# Reading a minibinder interface, one mutation at a time

The target is a transcriptional regulator from Actinomycetes, possibly just one domain of it, and the binder is a 94-residue minibinder.

Target sequence: MPRETIETVARSRAITAAAVLQQLVDLRAYPHRHLAVAAYAPGGDSISQALAAADYLSHTGWELINVTEVGSSRTLHAIMRRR

Starting design: GKLTEEQEVQLFQYMIQLFAEFYADVEDYREENGDDAEDDYEEILELYAQAMDRYDDLIENADESDVEDIEEELEEIIEELKEEWRRKRRRRRS

The predicted pose of the binder on its target:
Amino acid sequence: MPRETIETVARSRAITAAAVLQQLVDLRAYPHRHLAVAAYAPGGDSISQALAAADYLSHTGWELINVTEVGSSRTLHAIMRRR
Amino acid sequence: GKLTEEQEVQLFQYMIQLFAEFYADVEDYREENGDDAEDDYEEILELYAQAMDRYDDLIENADESDVEDIEEELEEIIEELKEEWRRKRRRRRS
Repeated sequence: MPRETIETVARSRAITAAAVLQQLVDLRAYPHRHLAVAAYAPGGDSISQALAAADYLSHTGWELINVTEVGSSRTLHAIMRRR
Repeated sequence: GKLTEEQEVQLFQYMIQLFAEFYADVEDYREENGDDAEDDYEEILELYAQAMDRYDDLIENADESDVEDIEEELEEIIEELKEEWRRKRRRRRS
């Protein structure tokens, strides 16, 4: 069973969009200013998930800076900065 | 001077981009070598977390003039992780 914890998220500086949207990790304890929100959706929904997670985070003190994509990987990262 | 806020974001974005490219290379390597094992995203994140420890050290000690050198170091860190991942795959196949 995959487990994203505040410890693993803080070490990697990355969290999945699913974990953000399901509120699986308390990001108030996250100690860094930058965070990547990863979305991987082979069915074409990855940008929708990344933007939904970024929108959710924008209400809790985070700002979306950019979205990065590597076409061959189909993984999108929303780059977030804490206000 | 120390890194500016823009330079910190630039380096963070670059590291994330390198990681995404690493993941794509991992998938290509599996296809080329007939490796059907599926790694989940969590396992790949663990490898990336190791790289982020080294990233933290580089950013902490950086100033404005170091950005290009840091980007080169990040490239080397990711190549080392790719080689480590490939080495682990060869052991599984033996």

The binder sits on the target through two helices. On helix 1, E5 pairs with target R33, while V9, F12, Q13 and I16 lie across target strands that carry H34, L35, A36, H77 and I79. Helix 2 runs past target R11, S12 and R13, where the binder's D56 pairs with R13.

All structures and effects on binding here come from computation, not experiment. Each mutant is compared with the working design, the best one so far.

## 1. F12->V

Binder F12, on helix 1, nestles against target R13, H34, L35, A36 and I79. Gain, loss or no change from F12->V?

Prediction: A large loss. The mutant cannot be placed reliably on the target. Valine is hydrophobic too, but probably too small to fill the space the ring occupies.

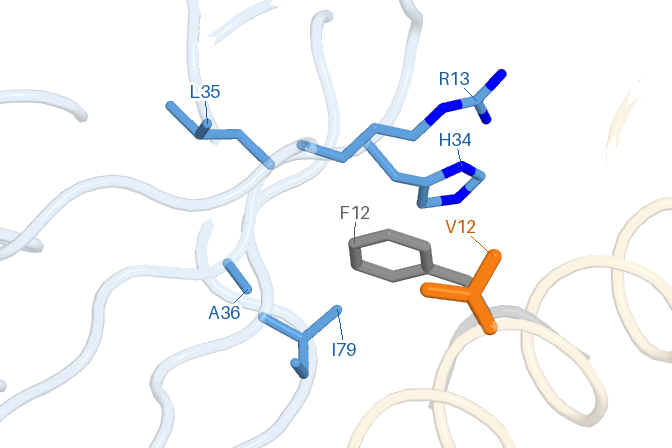
F12->V near target R13, H34, L35, A36 and I79, with the old side chain gray, the new one orange and target residues blue. Throughout, dashed lines are the polar contacts of just the one model drawn; the text counts only contacts that most of the models share.

## 2. E5->Q

Binder E5, early in helix 1, forms a salt bridge with target R33. In which direction does E5->Q shift affinity?

Prediction: Upward; affinity likely rises. Q5 gives up the salt bridge and hydrogen-bonds to target R81. A neutral amide may suit this spot between arginines, though the contacts alone do not explain its advantage. Q5 joins the working design.

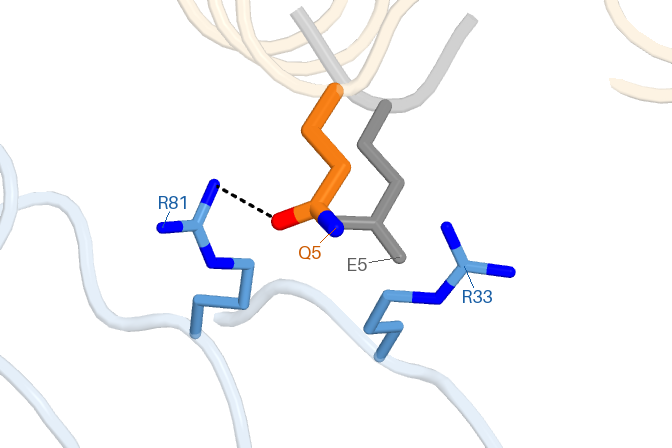
E5->Q with target R33 and R81.

## 3. A24->E

Binder A24, on helix 1, has no consistent contact with the target. How would you describe the impact of A24->E on binding?

Prediction: Negligible, most likely. E24 hydrogen-bonds to the backbone of target S73, but a bond to a loop may be worth little more than the bonds to water it replaces. A24 stays.

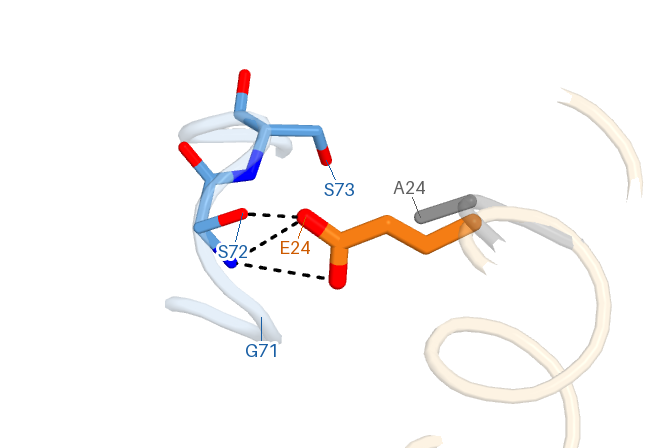
A24->E beside target G71, S72 and S73.

## 4. Q13->E

Binder Q13, on helix 1, hydrogen-bonds to target N66 and rests against T68 and I79. Gain, loss or no change from Q13->E?

Prediction: Essentially no change. E13 drops the T68 contact but still reaches N66 and I79. Similar shape and hydrogen bonding seem to matter more than charge. Q13 stays.

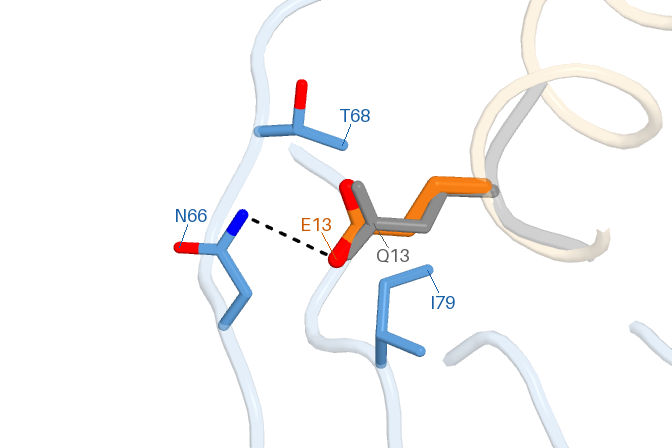
Q13->E with target N66, T68 and I79.

## 5. F12->N

Binder F12 still lies against target R13, H34, L35, A36 and I79. Which way does F12->N move affinity?

Prediction: Downward; affinity likely drops sharply. No dependable bound arrangement emerges. Polar asparagine and nonpolar valine both lack the broad ring that this patch appears to need. F12 stays.

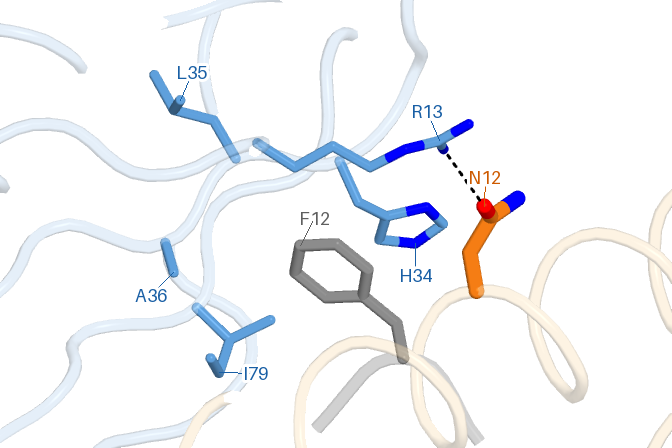
F12->N among target R13, H34, L35, A36 and I79.

## 6. E8->Y

Binder E8, on helix 1, makes a salt bridge with target R33 in the working design. What impact does E8->Y have on binding?

Prediction: Strongly negative, most likely. The model no longer settles on a position for the binder. Losing the charge pair or crowding the interface with a rigid ring could be responsible, but neither is established. E8 stays.

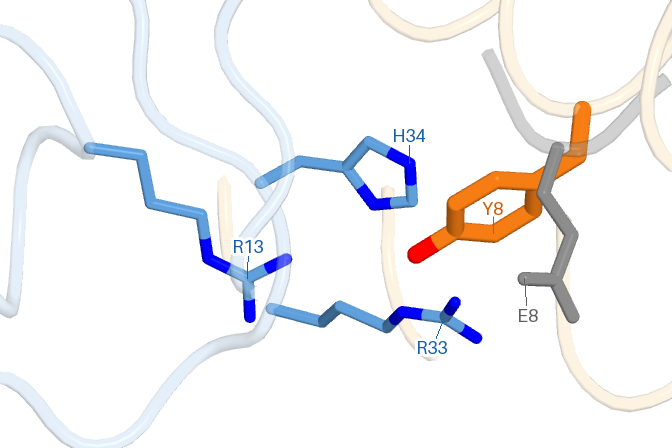
E8->Y near target R13, R33 and H34.

## 7. A49->D

Binder A49, on helix 2, sits against target R11. Gain, loss or no change from A49->D?

Prediction: A large gain. D49 forms a salt bridge with target R11, while the binder's E46 loses its own bridge to that arginine. Position 49 is apparently the better place from which to meet this charge. D49 is carried forward.

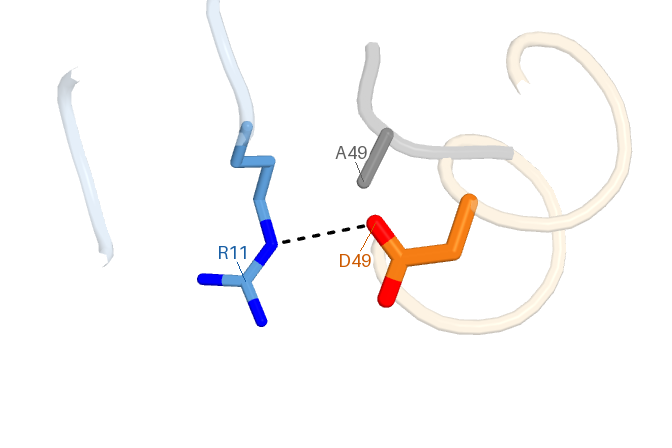
A49->D with target R11.

## 8. Y23->A

Binder Y23, on helix 1, leans on target R11 and S12. In which direction does Y23->A shift affinity?

Prediction: Downward; affinity likely drops. A23 makes no lasting contact with the target. The ring probably supplies useful packing against the target helix that a methyl group cannot reach. Y23 stays.

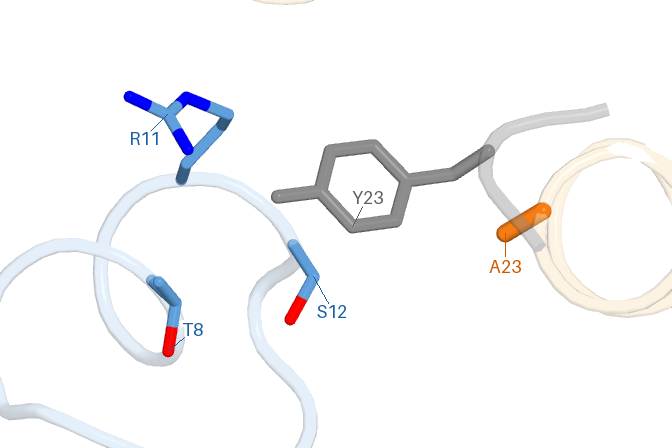
Y23->A near target T8, R11 and S12.

## 9. L45->T

Binder L45, on helix 2, also touches target R11. How would you describe the impact of L45->T on binding?

Prediction: Negligible, most likely. T45 keeps the contact with target R11, suggesting that a smaller, partly polar side chain is enough here. L45 stays.

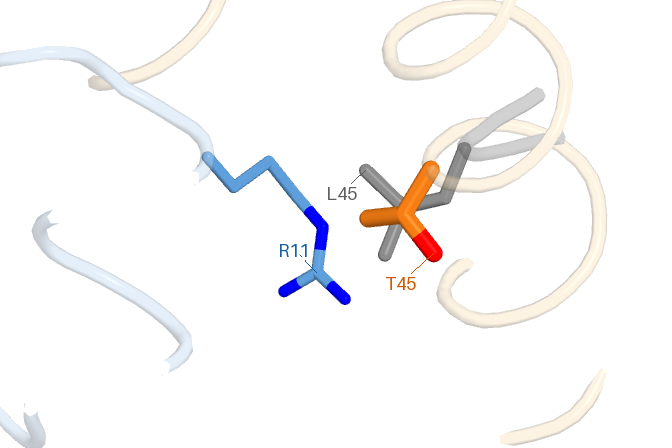
L45->T with target R11.

## 10. Q5->L

Binder Q5 lies against target R81 and hydrogen-bonds to it. Gain, loss or no change from Q5->L?

Prediction: A loss. L5 only grazes target R81, and its side chain cannot hydrogen-bond. With glutamine ahead of both leucine and glutamate, the position seems to prefer a polar but uncharged group. Q5 stays.

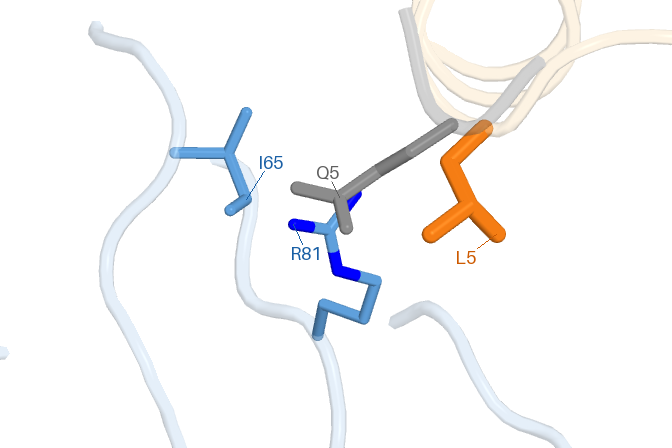
Q5->L near target I65 and R81.

## 11. E8->R

In the current model of the working design, binder E8 merely brushes target H34. Which way does E8->R move affinity?

Prediction: Neither direction; affinity is likely about unchanged. R8 brushes target H34 too, and the binder's Q5 stops packing against target R81. Since charge reversal is tolerated, the earlier tyrosine result may reflect ring shape more than lost charge, although the working design has changed in between. E8 stays.

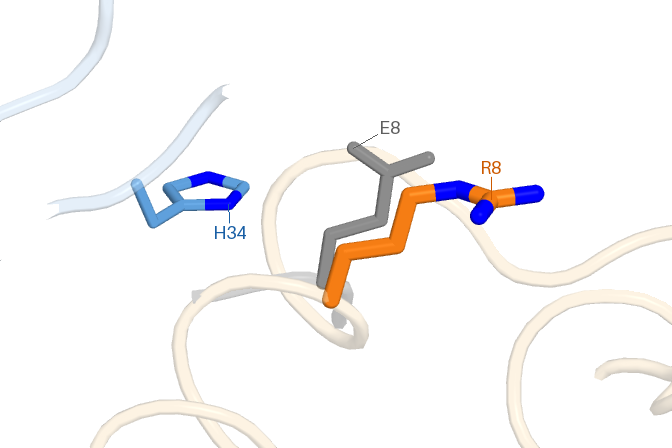
E8->R with target H34.

## 12. Y48->H

Binder Y48, on helix 2, packs against target R11 and hydrogen-bonds to its backbone. What impact does Y48->H have on binding?

Prediction: Negligible, most likely. H48 moves both the packing and the backbone hydrogen bond to neighboring target S12. One polar ring seems able to stand in for the other. Y48 stays.

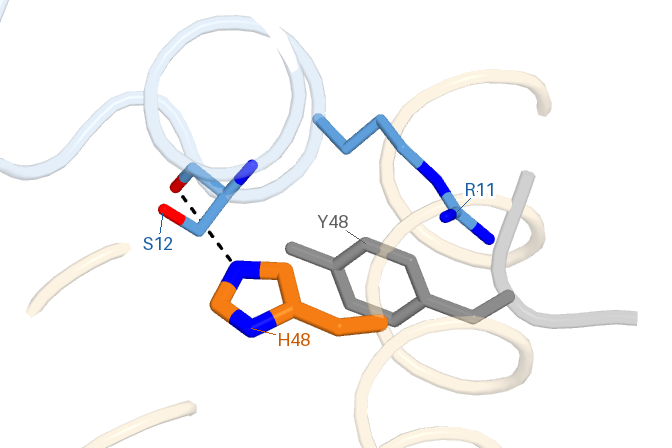
Y48->H beside target R11 and S12.

## 13. Y55->N

Binder Y55, on helix 2, makes only glancing contact with target R13. Gain, loss or no change from Y55->N?

Prediction: A large loss. N55 has no regular target contact, and the salt bridge between binder D49 and target R11 disappears. So faint a direct contact hardly explains the drop; the tyrosine may help hold helix 2 in position. Y55 stays.

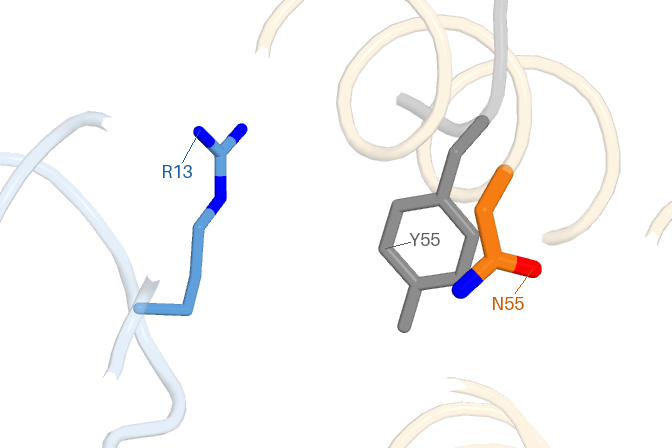
Y55->N with target R13.

## 14. Q13->D

Binder Q13 now hydrogen-bonds to target N66 and touches I79. In which direction does Q13->D shift affinity?

Prediction: Neither direction; affinity likely holds about level. D13 hydrogen-bonds to target T68 instead and packs against T68 and I79. Glutamine, glutamate and aspartate each find a polar partner here, which may be why they fare alike. Q13 stays.

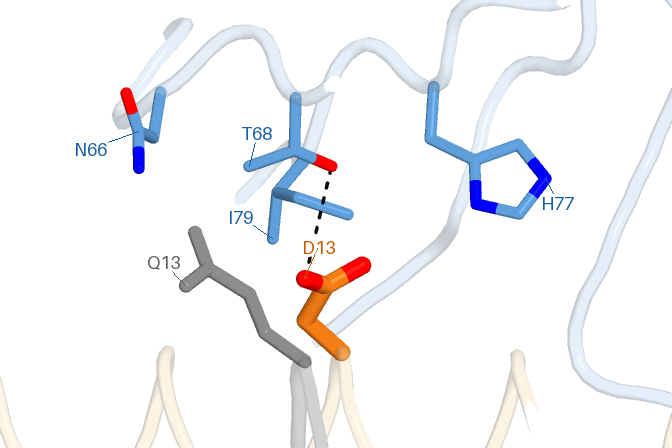
Q13->D near target N66, T68, H77 and I79.

## 15. V9->D

Binder V9, on helix 1, rests on target I65 in the working design. How would you describe the impact of V9->D on binding?

Prediction: Positive, most likely. D9 keeps the contact with target I65, hydrogen-bonds to H34, and packs against R81 while forming a salt bridge with it. Elsewhere, binder Q5 gains a hydrogen bond to target R33, binder Q17 gains one to target T68, and binder E21 meets target G71. The short carboxylate probably satisfies polar neighbors that valine cannot. D9 joins the working design.

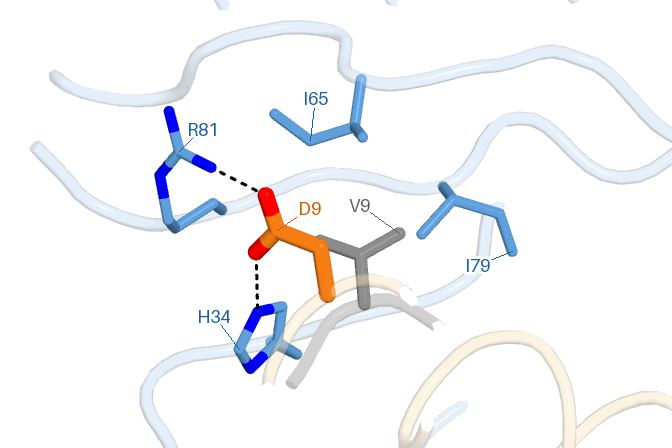
V9->D with target H34, I65, I79 and R81.

## 16. D9->E

Binder D9 touches target I65, hydrogen-bonds to H34 and pairs with R81. Gain, loss or no change from D9->E?

Prediction: A loss. E9 retains only the contact with target I65. Binder Q13 also comes away from target T68, and a new salt bridge from binder E31 to target R3 does not make up the difference. The extra methylene probably carries the charge out of alignment with target H34 and R81. D9 stays.

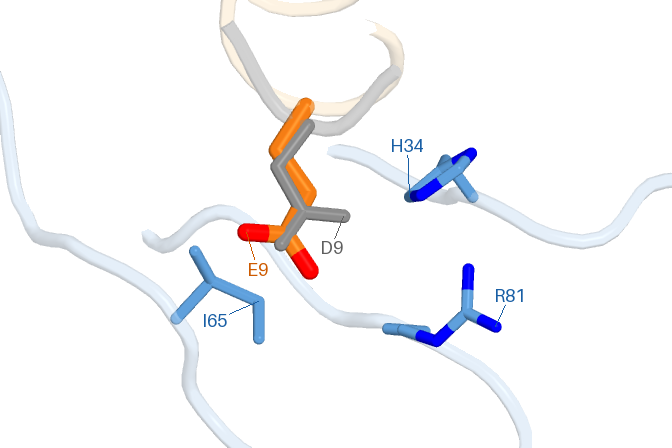
D9->E near target H34, I65 and R81.

## The final design

The best design overall carries E5->Q, A49->D and V9->D. It is predicted to bind far better than the starting design, with a confidently modelled interface.

Final sequence: GKLTQEQEDQLFQYMIQLFAEFYADVEDYREENGDDAEDDYEEILELYDQAMDRYDDLIENADESDVEDIEEELEEIIEELKEEWRRKRRRRRS

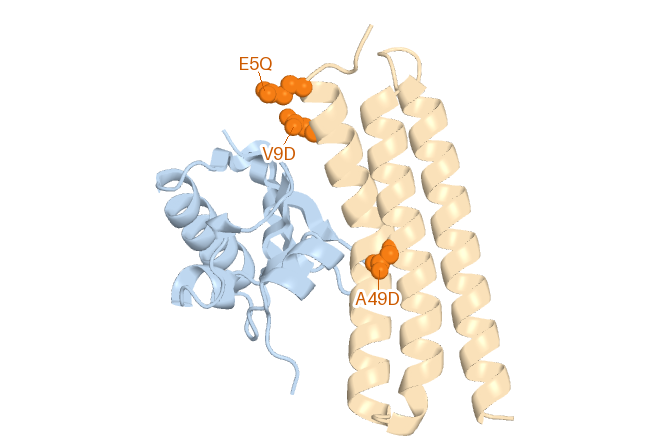
The whole final complex, with the target pale blue, the binder pale orange and side chains that differ from the start as orange spheres.

## What this target wants from a binder

The predictions favor a large aromatic anchor at binder position 12, spanning target R13, H34, L35, A36 and I79, with well-placed polar groups around it. Aspartate at binder 49 meets target R11. Aspartate at binder 9 meets target H34 and R81, where the longer glutamate does less well. Glutamine at binder 5 suits target R33 and R81 better than glutamate or leucine.

They also favor keeping the binder's tyrosines at 23, against target R11 and S12, and at 55, despite its light contact with the target. Binder positions 13, 24, 45 and 48 tolerate the replacements tried, and position 8 accepts either charge.

The changes to avoid, by these predictions, are shrinking the binder's rings at 12, 23 or 55 and placing tyrosine at 8. An added hydrogen bond or salt bridge is not enough in itself: on this arginine-rich surface, the position and length of an acidic side chain appear to matter as much as its charge.